# Editing a minibinder against CheW

An isoleucine on a short helix offers a hydrophobic foothold on the bacterial chemotaxis protein CheW, the target here. Near it lie several basic residues and a strand with an exposed edge. The binder has 65 residues, arranged as a short strand and three helices.

Target sequence: MEQLSGKYLTFSLGKEEYGIPIGRVKEIIGMMEITEVPRTPSFIRGVINLRGKIIPLMDLRLKFGLQEKEYTERTCIIVVEMIGEERSIQMMGVVVDMVSEVVNITEGETEAPPQYGGGQVRFLAGMGKVKGKVVMLLDVHKVLDDQEMAMIKEIKGA

Starting binder: SPNFRMPVEEFLLFSAFIGREIARKKGIDPDKLPNYELNEIFFDALDEGMTDEEFERYLEEFKAQ

Predicted complex (target, then binder):
Amino acid sequence: MEQLSGKYLTFSLGKEEYGIPIGRVKEIIGMMEITEVPRTPSFIRGVINLRGKIIPLMDLRLKFGLQEKEYTERTCIIVVEMIGEERSIQMMGVVVDMVSEVVNITEGETEAPPQYGGGQVRFLAGMGKVKGKVVMLLDVHKVLDDQEMAMIKEIKGA
Amino acid sequence: SPNFRMPVEEFLLFSAFIGREIARKKGIDPDKLPNYELNEIFFDALDEGMTDEEFERYLEEFKAQ
Repeated sequence: MEQLSGKYLTFSLGKEEYGIPIGRVKEIIGMMEITEVPRTPSFIRGVINLRGKIIPLMDLRLKFGLQEKEYTERTCIIVVEMIGEERSIQMMGVVVDMVSEVVNITEGETEAPPQYGGGQVRFLAGMGKVKGKVVMLLDVHKVLDDQEMAMIKEIKGA
Repeated sequence: SPNFRMPVEEFLLFSAFIGREIARKKGIDPDKLPNYELNEIFFDALDEGMTDEEFERYLEEFKAQ
């Protein structure tokens, strides 16, 4: 059983709320100039130069097949650690519609991820129920598959 | 606290406050660190197993300012 309780940074994509464990968040910044990288999946918006570090940007709306909307003053980049095989760590920027709050989610407030057609939604570790709202808890190990992680390593190495 | 909830803007201030306290205890002048390094110090401490008691103590100190 995965440990789902803990403190989460919550954010919105469209009309839904998501959460990432706060310990995986390294920085929250506004939108920056994006340098596009050719021949990447559509959900990779490109890279940013964060104080000399090249940080790949992922648009979770596109990754999850949600509707795009134009960036606004509330659009943010969450710099997070994504975890690959053998616990390798890749720093990435995640574009989100708005960052909301940090909230503690207790074990009693968590549920298993939804199952459709006999399978789990891959990128969710679970669901949090906080103040009558549902927060989809992301599994940082499962947002990107191995091939996507390898591609991202090449972008940073280039 | 199992009911902890804080808007992100306030949380970033709280995070920087804790980062400053941890830096000071390590002999690092927190005034020489930008906010993102102070925040990173706190996030790392959480990931490394900051106890609920330590967290609540910092929260009480932060609110008393």

All structures and all shifts in binding, up or down, come from computation, and none has been checked by experiment.

At the start, binder residues 2 to 8 run along target residues V99 to N104, forming backbone hydrogen bonds. The binder's F11, F43 and L46 gather around that isoleucine, I22. Each mutant is built on and compared with the template, the best design so far.

## Mutant 1: F55->I

The binder's F55, in helix 3, rests against target K7. What does a branched aliphatic side chain do here?

Prediction: The edit is expected to hurt. The model cannot place this mutant reliably. A flat ring may cover the lysine's hydrocarbon stem better than isoleucine does.

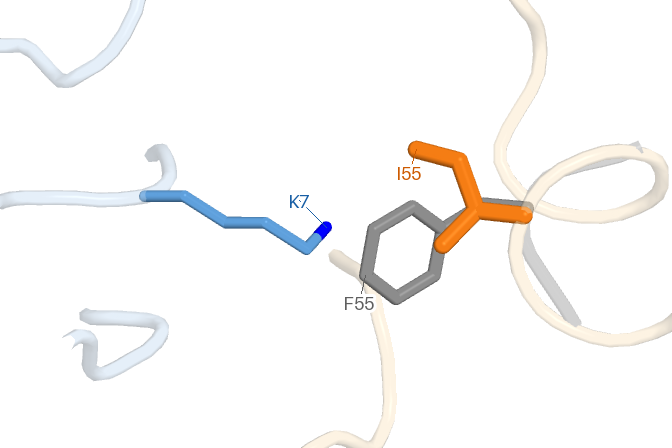
F55->I near target K7, overlaid on the template's pose, with the old side chain gray, the new one orange and target residues blue. These views use one predicted model apiece and draw its polar contacts as dashes; the text goes by what most predictions agree on, which may be fewer bonds.

## Mutant 2: F62->Y

Binder F62, also in helix 3, has no lasting contact with CheW. What follows from adding a hydroxyl?

Prediction: The mutant is predicted to bind better and becomes the template. Y62 also stays clear of the target, so contacts do not explain the gain.

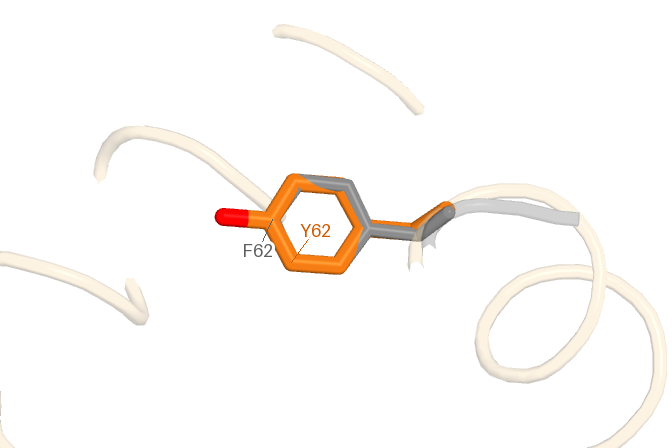
F62->Y, with no target residue near enough to show.

## Mutant 3: R5->Y

R5, on the binder's strand, lies against target E101 and V103. It forms a salt bridge with E101, though the target's positive K133 is close. How does tyrosine compare?

Prediction: Binding is much less likely, by the model, and no dependable pose emerges. Losing the charge pair with E101 is a plausible cause.

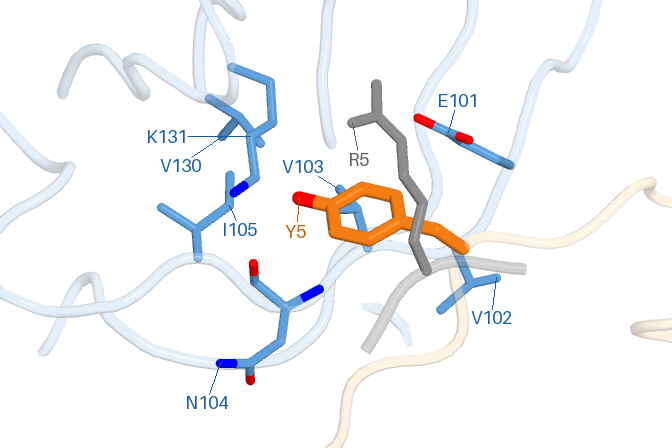
R5->Y overlaid on the template's pose, beside target E101, V103 and K131.

## Mutant 4: P2->L, R5->H and V8->Y

Binder P2 makes a backbone hydrogen bond to target N104, and R5 pairs with E101. Binder V8, in helix 1, touches target V99 and S100 and bonds to the S100 backbone. What happens when all three change?

Prediction: The combination is computed to be strongly unfavorable, leaving the pose uncertain. Histidine is a poor substitute for arginine's charge and tyrosine may crowd position 8, but their effects cannot be separated.

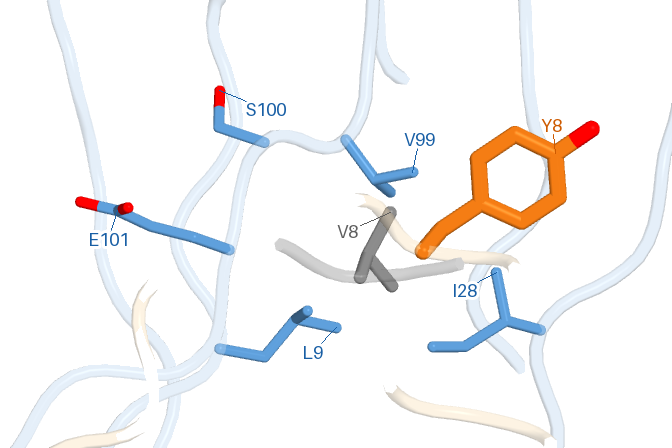
V8->Y overlaid on the template's pose, near target I28, V99 and S100.

## Mutant 5: P7->I

P7, on the binder's strand, only grazes target S100 and E101. What is the effect of isoleucine?

Prediction: This mutant underperforms badly in silico and has no trustworthy pose. A bulkier residue may disturb the backbone where the strand meets helix 1.

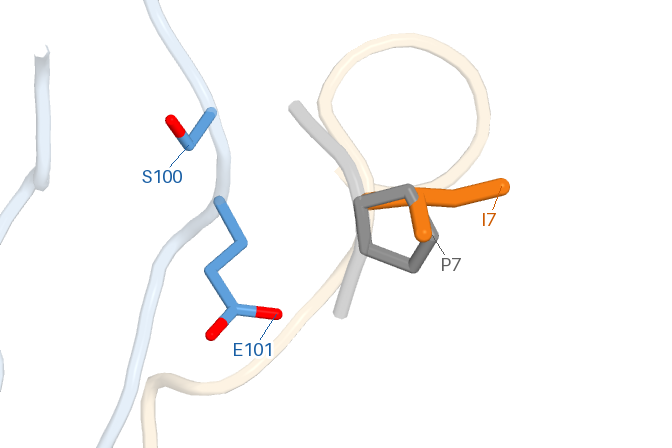
P7->I overlaid on the template's pose, next to target S100 and E101.

## Mutant 6: F4->W, F11->Y and D47->S

Binder F4, in the opening loop, contacts target K7 and V102 and bonds to the N104 backbone. Binder F11, in helix 1, covers target I22 and V102, while D47, in helix 2, touches target G23. How do these edits fare together?

Prediction: The mutant is predicted to bind worse. W4 keeps the old contacts and also leans on N104, and S47 hydrogen-bonds to target K26. Y11 loses I22, which binder F55 now reaches, and binder Y36 loses its hydrogen bond to target R51. Altered packing around I22 may contribute, though no edit is isolated.

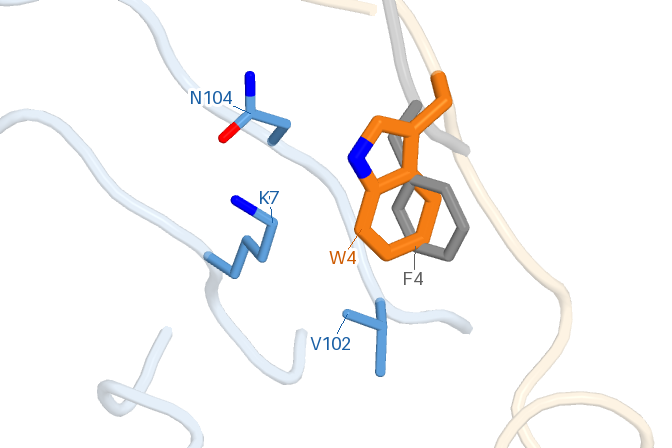
F4->W among target K7, V102 and N104.

## Mutant 7: N39->K

Binder N39, in helix 2, makes no consistent target contact. What does a positive charge change?

Prediction: The edit is expected to help and joins the template. K39 does not engage CheW either, but binder D47 gains a salt bridge to target K26, while Y36 gives up its hydrogen bond to R51. The benefit is probably indirect.

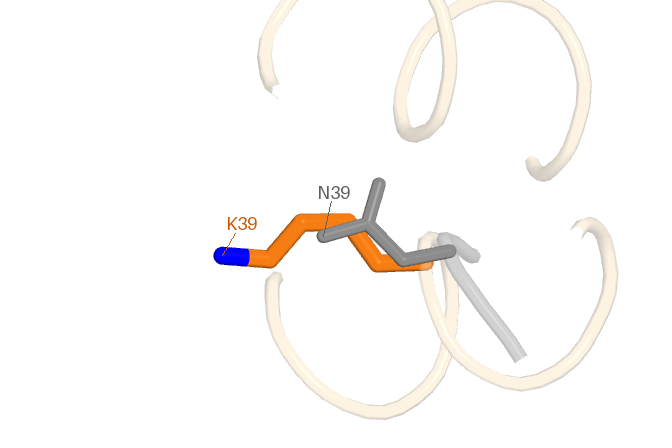
N39->K, with no target residue within drawing range.

## Mutant 8: P2->S, L46->F and Y58->F

Binder P2 bonds through the backbone to target N104, and L46, in helix 2, sits on target I22. Y58, in helix 3, is off the interface. Where does this set lead?

Prediction: It outperforms the template in silico, and all three edits carry forward. F46 spreads across target K7, I22 and G23, S2 only brushes N104 and T106, and F58 stays clear. The ring's wider coverage is a plausible reason, although it is not tested alone.

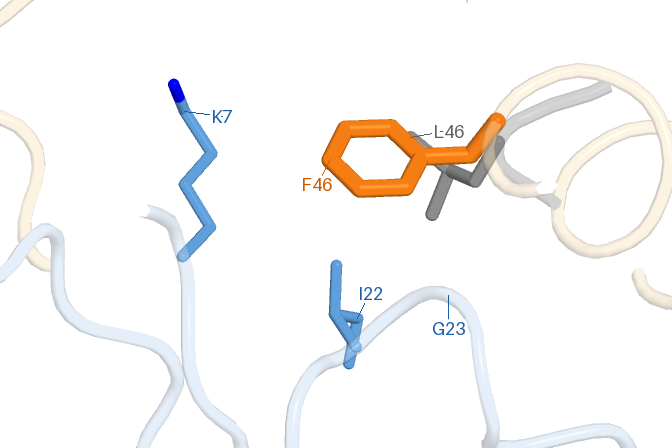
L46->F beside target K7, I22 and G23.

## Mutant 9: Y36->D and F43->W

In the binder's helix 2, Y36 leans on target R51, and F43 covers target I22, V25 and K26. How do an acid and a larger ring compare?

Prediction: The pair is expected to hurt severely, and the model finds no convincing placement. Tryptophan may be too large, or aspartate may miss the packing that tyrosine provides.

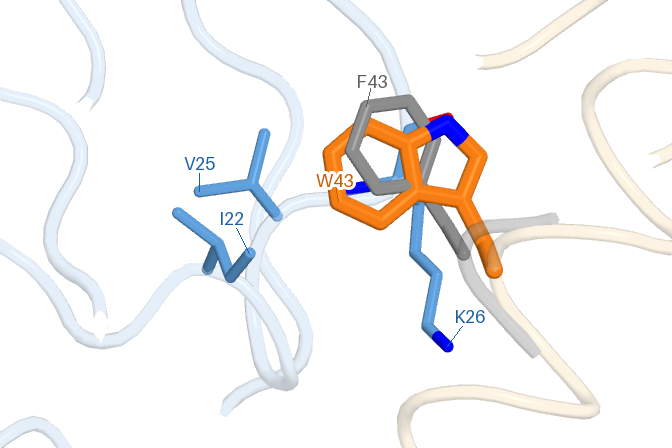
F43->W with target I22, V25 and K26.

## Mutant 10: Y36->D, F43->Y and D47->E

Binder Y36 and F43 sit as just described. Binder D47 now touches target G23 and forms salt bridges with R24 and K26, near the acidic E81. What comes of editing all three?

Prediction: The mutant is predicted to bind far worse. D36 forms a salt bridge with R51 but approaches the target's negative E27. Y43 retains the old contacts, and E47 keeps G23 and R24 but loses K26. Repulsion and the lost bridge could both contribute.

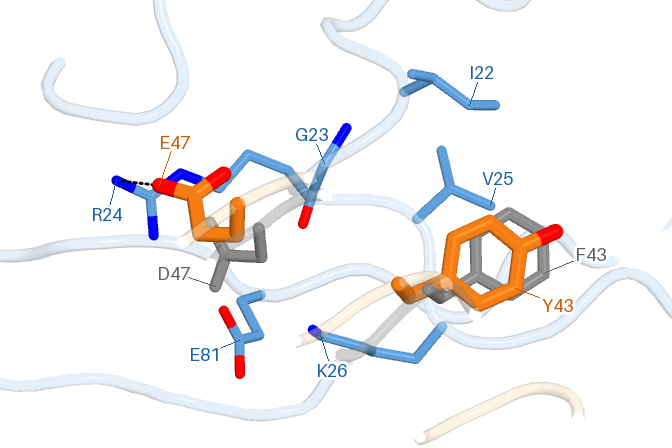
F43->Y and D47->E among target I22, R24, V25, K26 and E81.

## Mutant 11: P7->G and E9->D

Binder P7 skims target S100 and E101, and E9, in helix 1, has no regular partner on CheW. What do smaller residues do?

Prediction: The pair is computed to be favorable and enters the template. Contacts are essentially unchanged and do not explain why. Glycine might ease the turn from strand to helix, which would fit the isoleucine result, but D9 could be responsible.

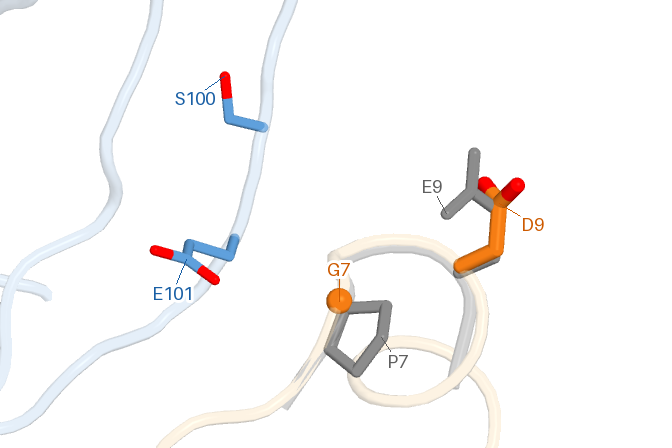
P7->G and E9->D, with target S100 and E101.

## Mutant 12: R5->L

Binder R5 lies along target E101, V103 and the like-charged K131, keeping its salt bridge to E101. How does leucine behave?

Prediction: The mutant is much less likely to bind, by the model. L5 contacts target K7, V102, V103 and N104 and bonds to the V102 backbone. Binder F4 loses its contacts, while binder N3 bonds to target N104 and E109. The strand appears to slip out of register. Since every replacement tried here loses the E101 bridge, that pairing probably helps align it.

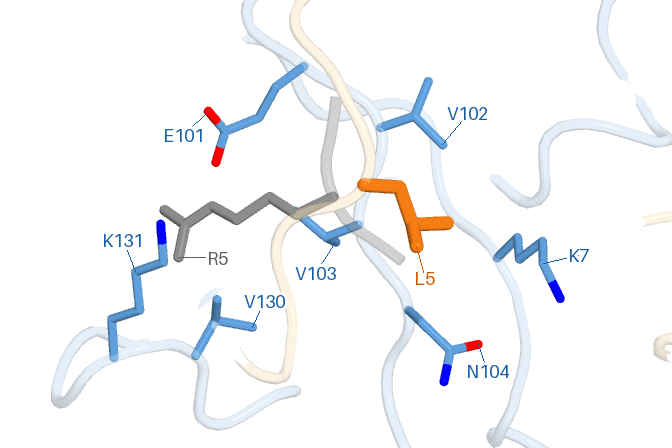
R5->L near target K7, E101, V102, V103 and N104.

## Mutant 13: D47->I

Binder D47 bridges to target R24 and K26, with E81 nearby. What happens with a hydrophobic residue?

Prediction: The edit is computed to be highly unfavorable. I47 merely rests on target G23, and the salt bridges disappear. Pairing with these basic residues seems to outweigh any repulsion from E81.

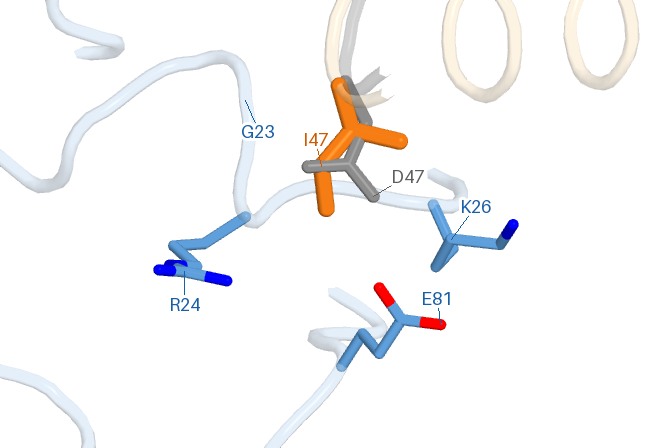
D47->I amid target G23, R24, K26 and E81.

## Mutant 14: S2->Y and F43->W

Binder S2 makes a backbone hydrogen bond to target N104, and F43 lies on target I22, V25 and K26. What do larger side chains bring?

Prediction: The mutant underperforms by a wide margin in silico. Y2 keeps its bond, and W43 keeps its packing and adds a hydrogen bond to the K26 backbone, so contacts do not explain the drop. Tryptophan is suspect after mutant 9, but is never tested alone.

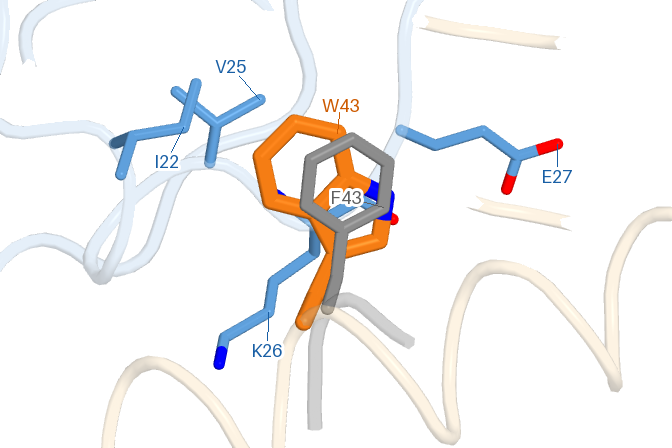
F43->W beside target I22, V25, K26 and E27.

## Mutant 15: L12->I

Binder L12, in helix 1, touches target I28. How does its isomer compare?

Prediction: It is predicted to bind worse. I12 no longer holds contact with I28, probably because branching nearer the backbone changes its reach.

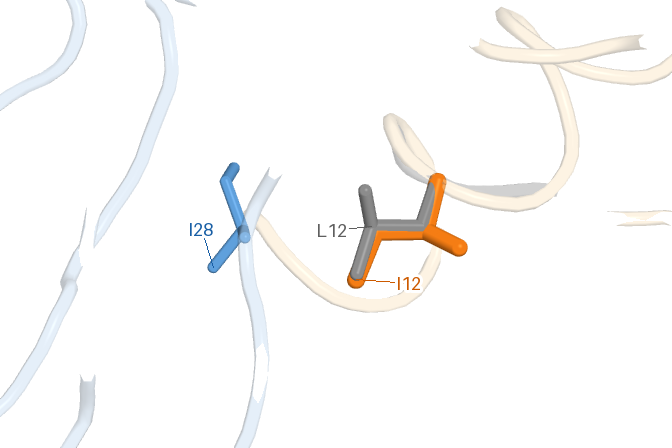
L12->I near target I28.

## Mutant 16: S2->P, L13->P and K39->N

Binder S2 bonds to target N104, while L13, in helix 1, and K39 have no stable target contact. What results from two reversions and a new proline?

Prediction: The set is expected to hurt greatly. P2 only grazes N104 and T106, P13 and N39 stay off the target, and binder F46 loses target G23. Proline may break helix 1, though undoing the favorable N39->K could also matter.

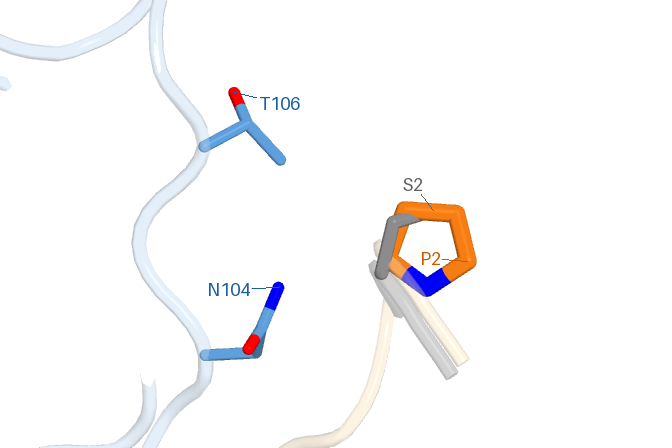
S2->P next to target N104 and T106.

## Mutant 17: F43->K

Binder F43 covers target I22, V25 and K26. What does lysine do in its place?

Prediction: Binding becomes far less likely, by the model. K43 keeps V25 and K26 and forms a salt bridge with target E81, but leaves I22. Binder D52 gains a bridge to target K7, yet F11 loses I22, F46 loses K7, and D44 loses its bridge to K26. The ring appears to organize this whole patch, and new charge pairs do not compensate.

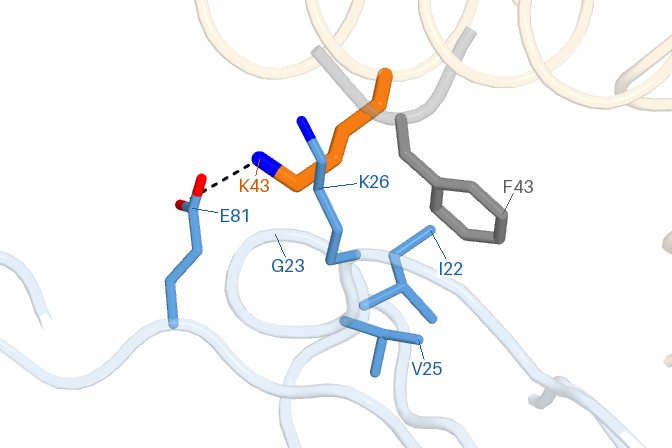
F43->K among target I22, V25, K26 and E81.

## The resulting design

The best design is mutant 11, carrying P2->S, P7->G, E9->D, N39->K, L46->F, Y58->F and F62->Y. It is predicted to bind far better than the starting binder, with a confidently modelled interface.

Final binder: SSNFRMGVDEFLLFSAFIGREIARKKGIDPDKLPNYELKEIFFDAFDEGMTDEEFERFLEEYKAQ

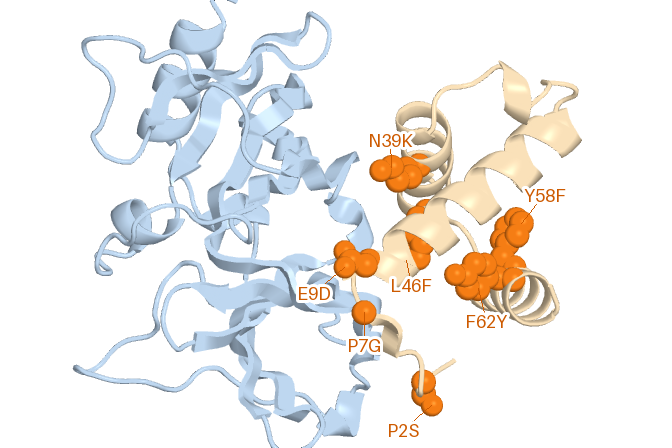
The whole final complex, with the target pale blue, the binder pale orange and side chains that differ from the start as orange spheres.

## What CheW wants from a binder

The predictions favor a strand paired with target S100 to N104 through the backbones of binder F4, M6 and V8, with arginine at position 5 facing target E101. Glycine or proline suits binder position 7 better than isoleucine.

Around target I22 and K7, they favor phenylalanines at binder positions 4, 11, 43, 46 and 55, with the clearest single-edit evidence at 43 and 55. Leucine at 12 reaches target I28, and tyrosine at 36 rests on R51. Aspartates at 44 and 47 complement target K26, with D47 also meeting R24. Away from the interface, K39 and Y62 are computed to help.

The predictions argue against removing the charge at binder position 5 or 47, putting lysine at 43, or using isoleucine at 7, 12 or 55. Aspartate at 36, tryptophan at 43 and proline within helix 1 also look risky, though each appears only alongside other edits.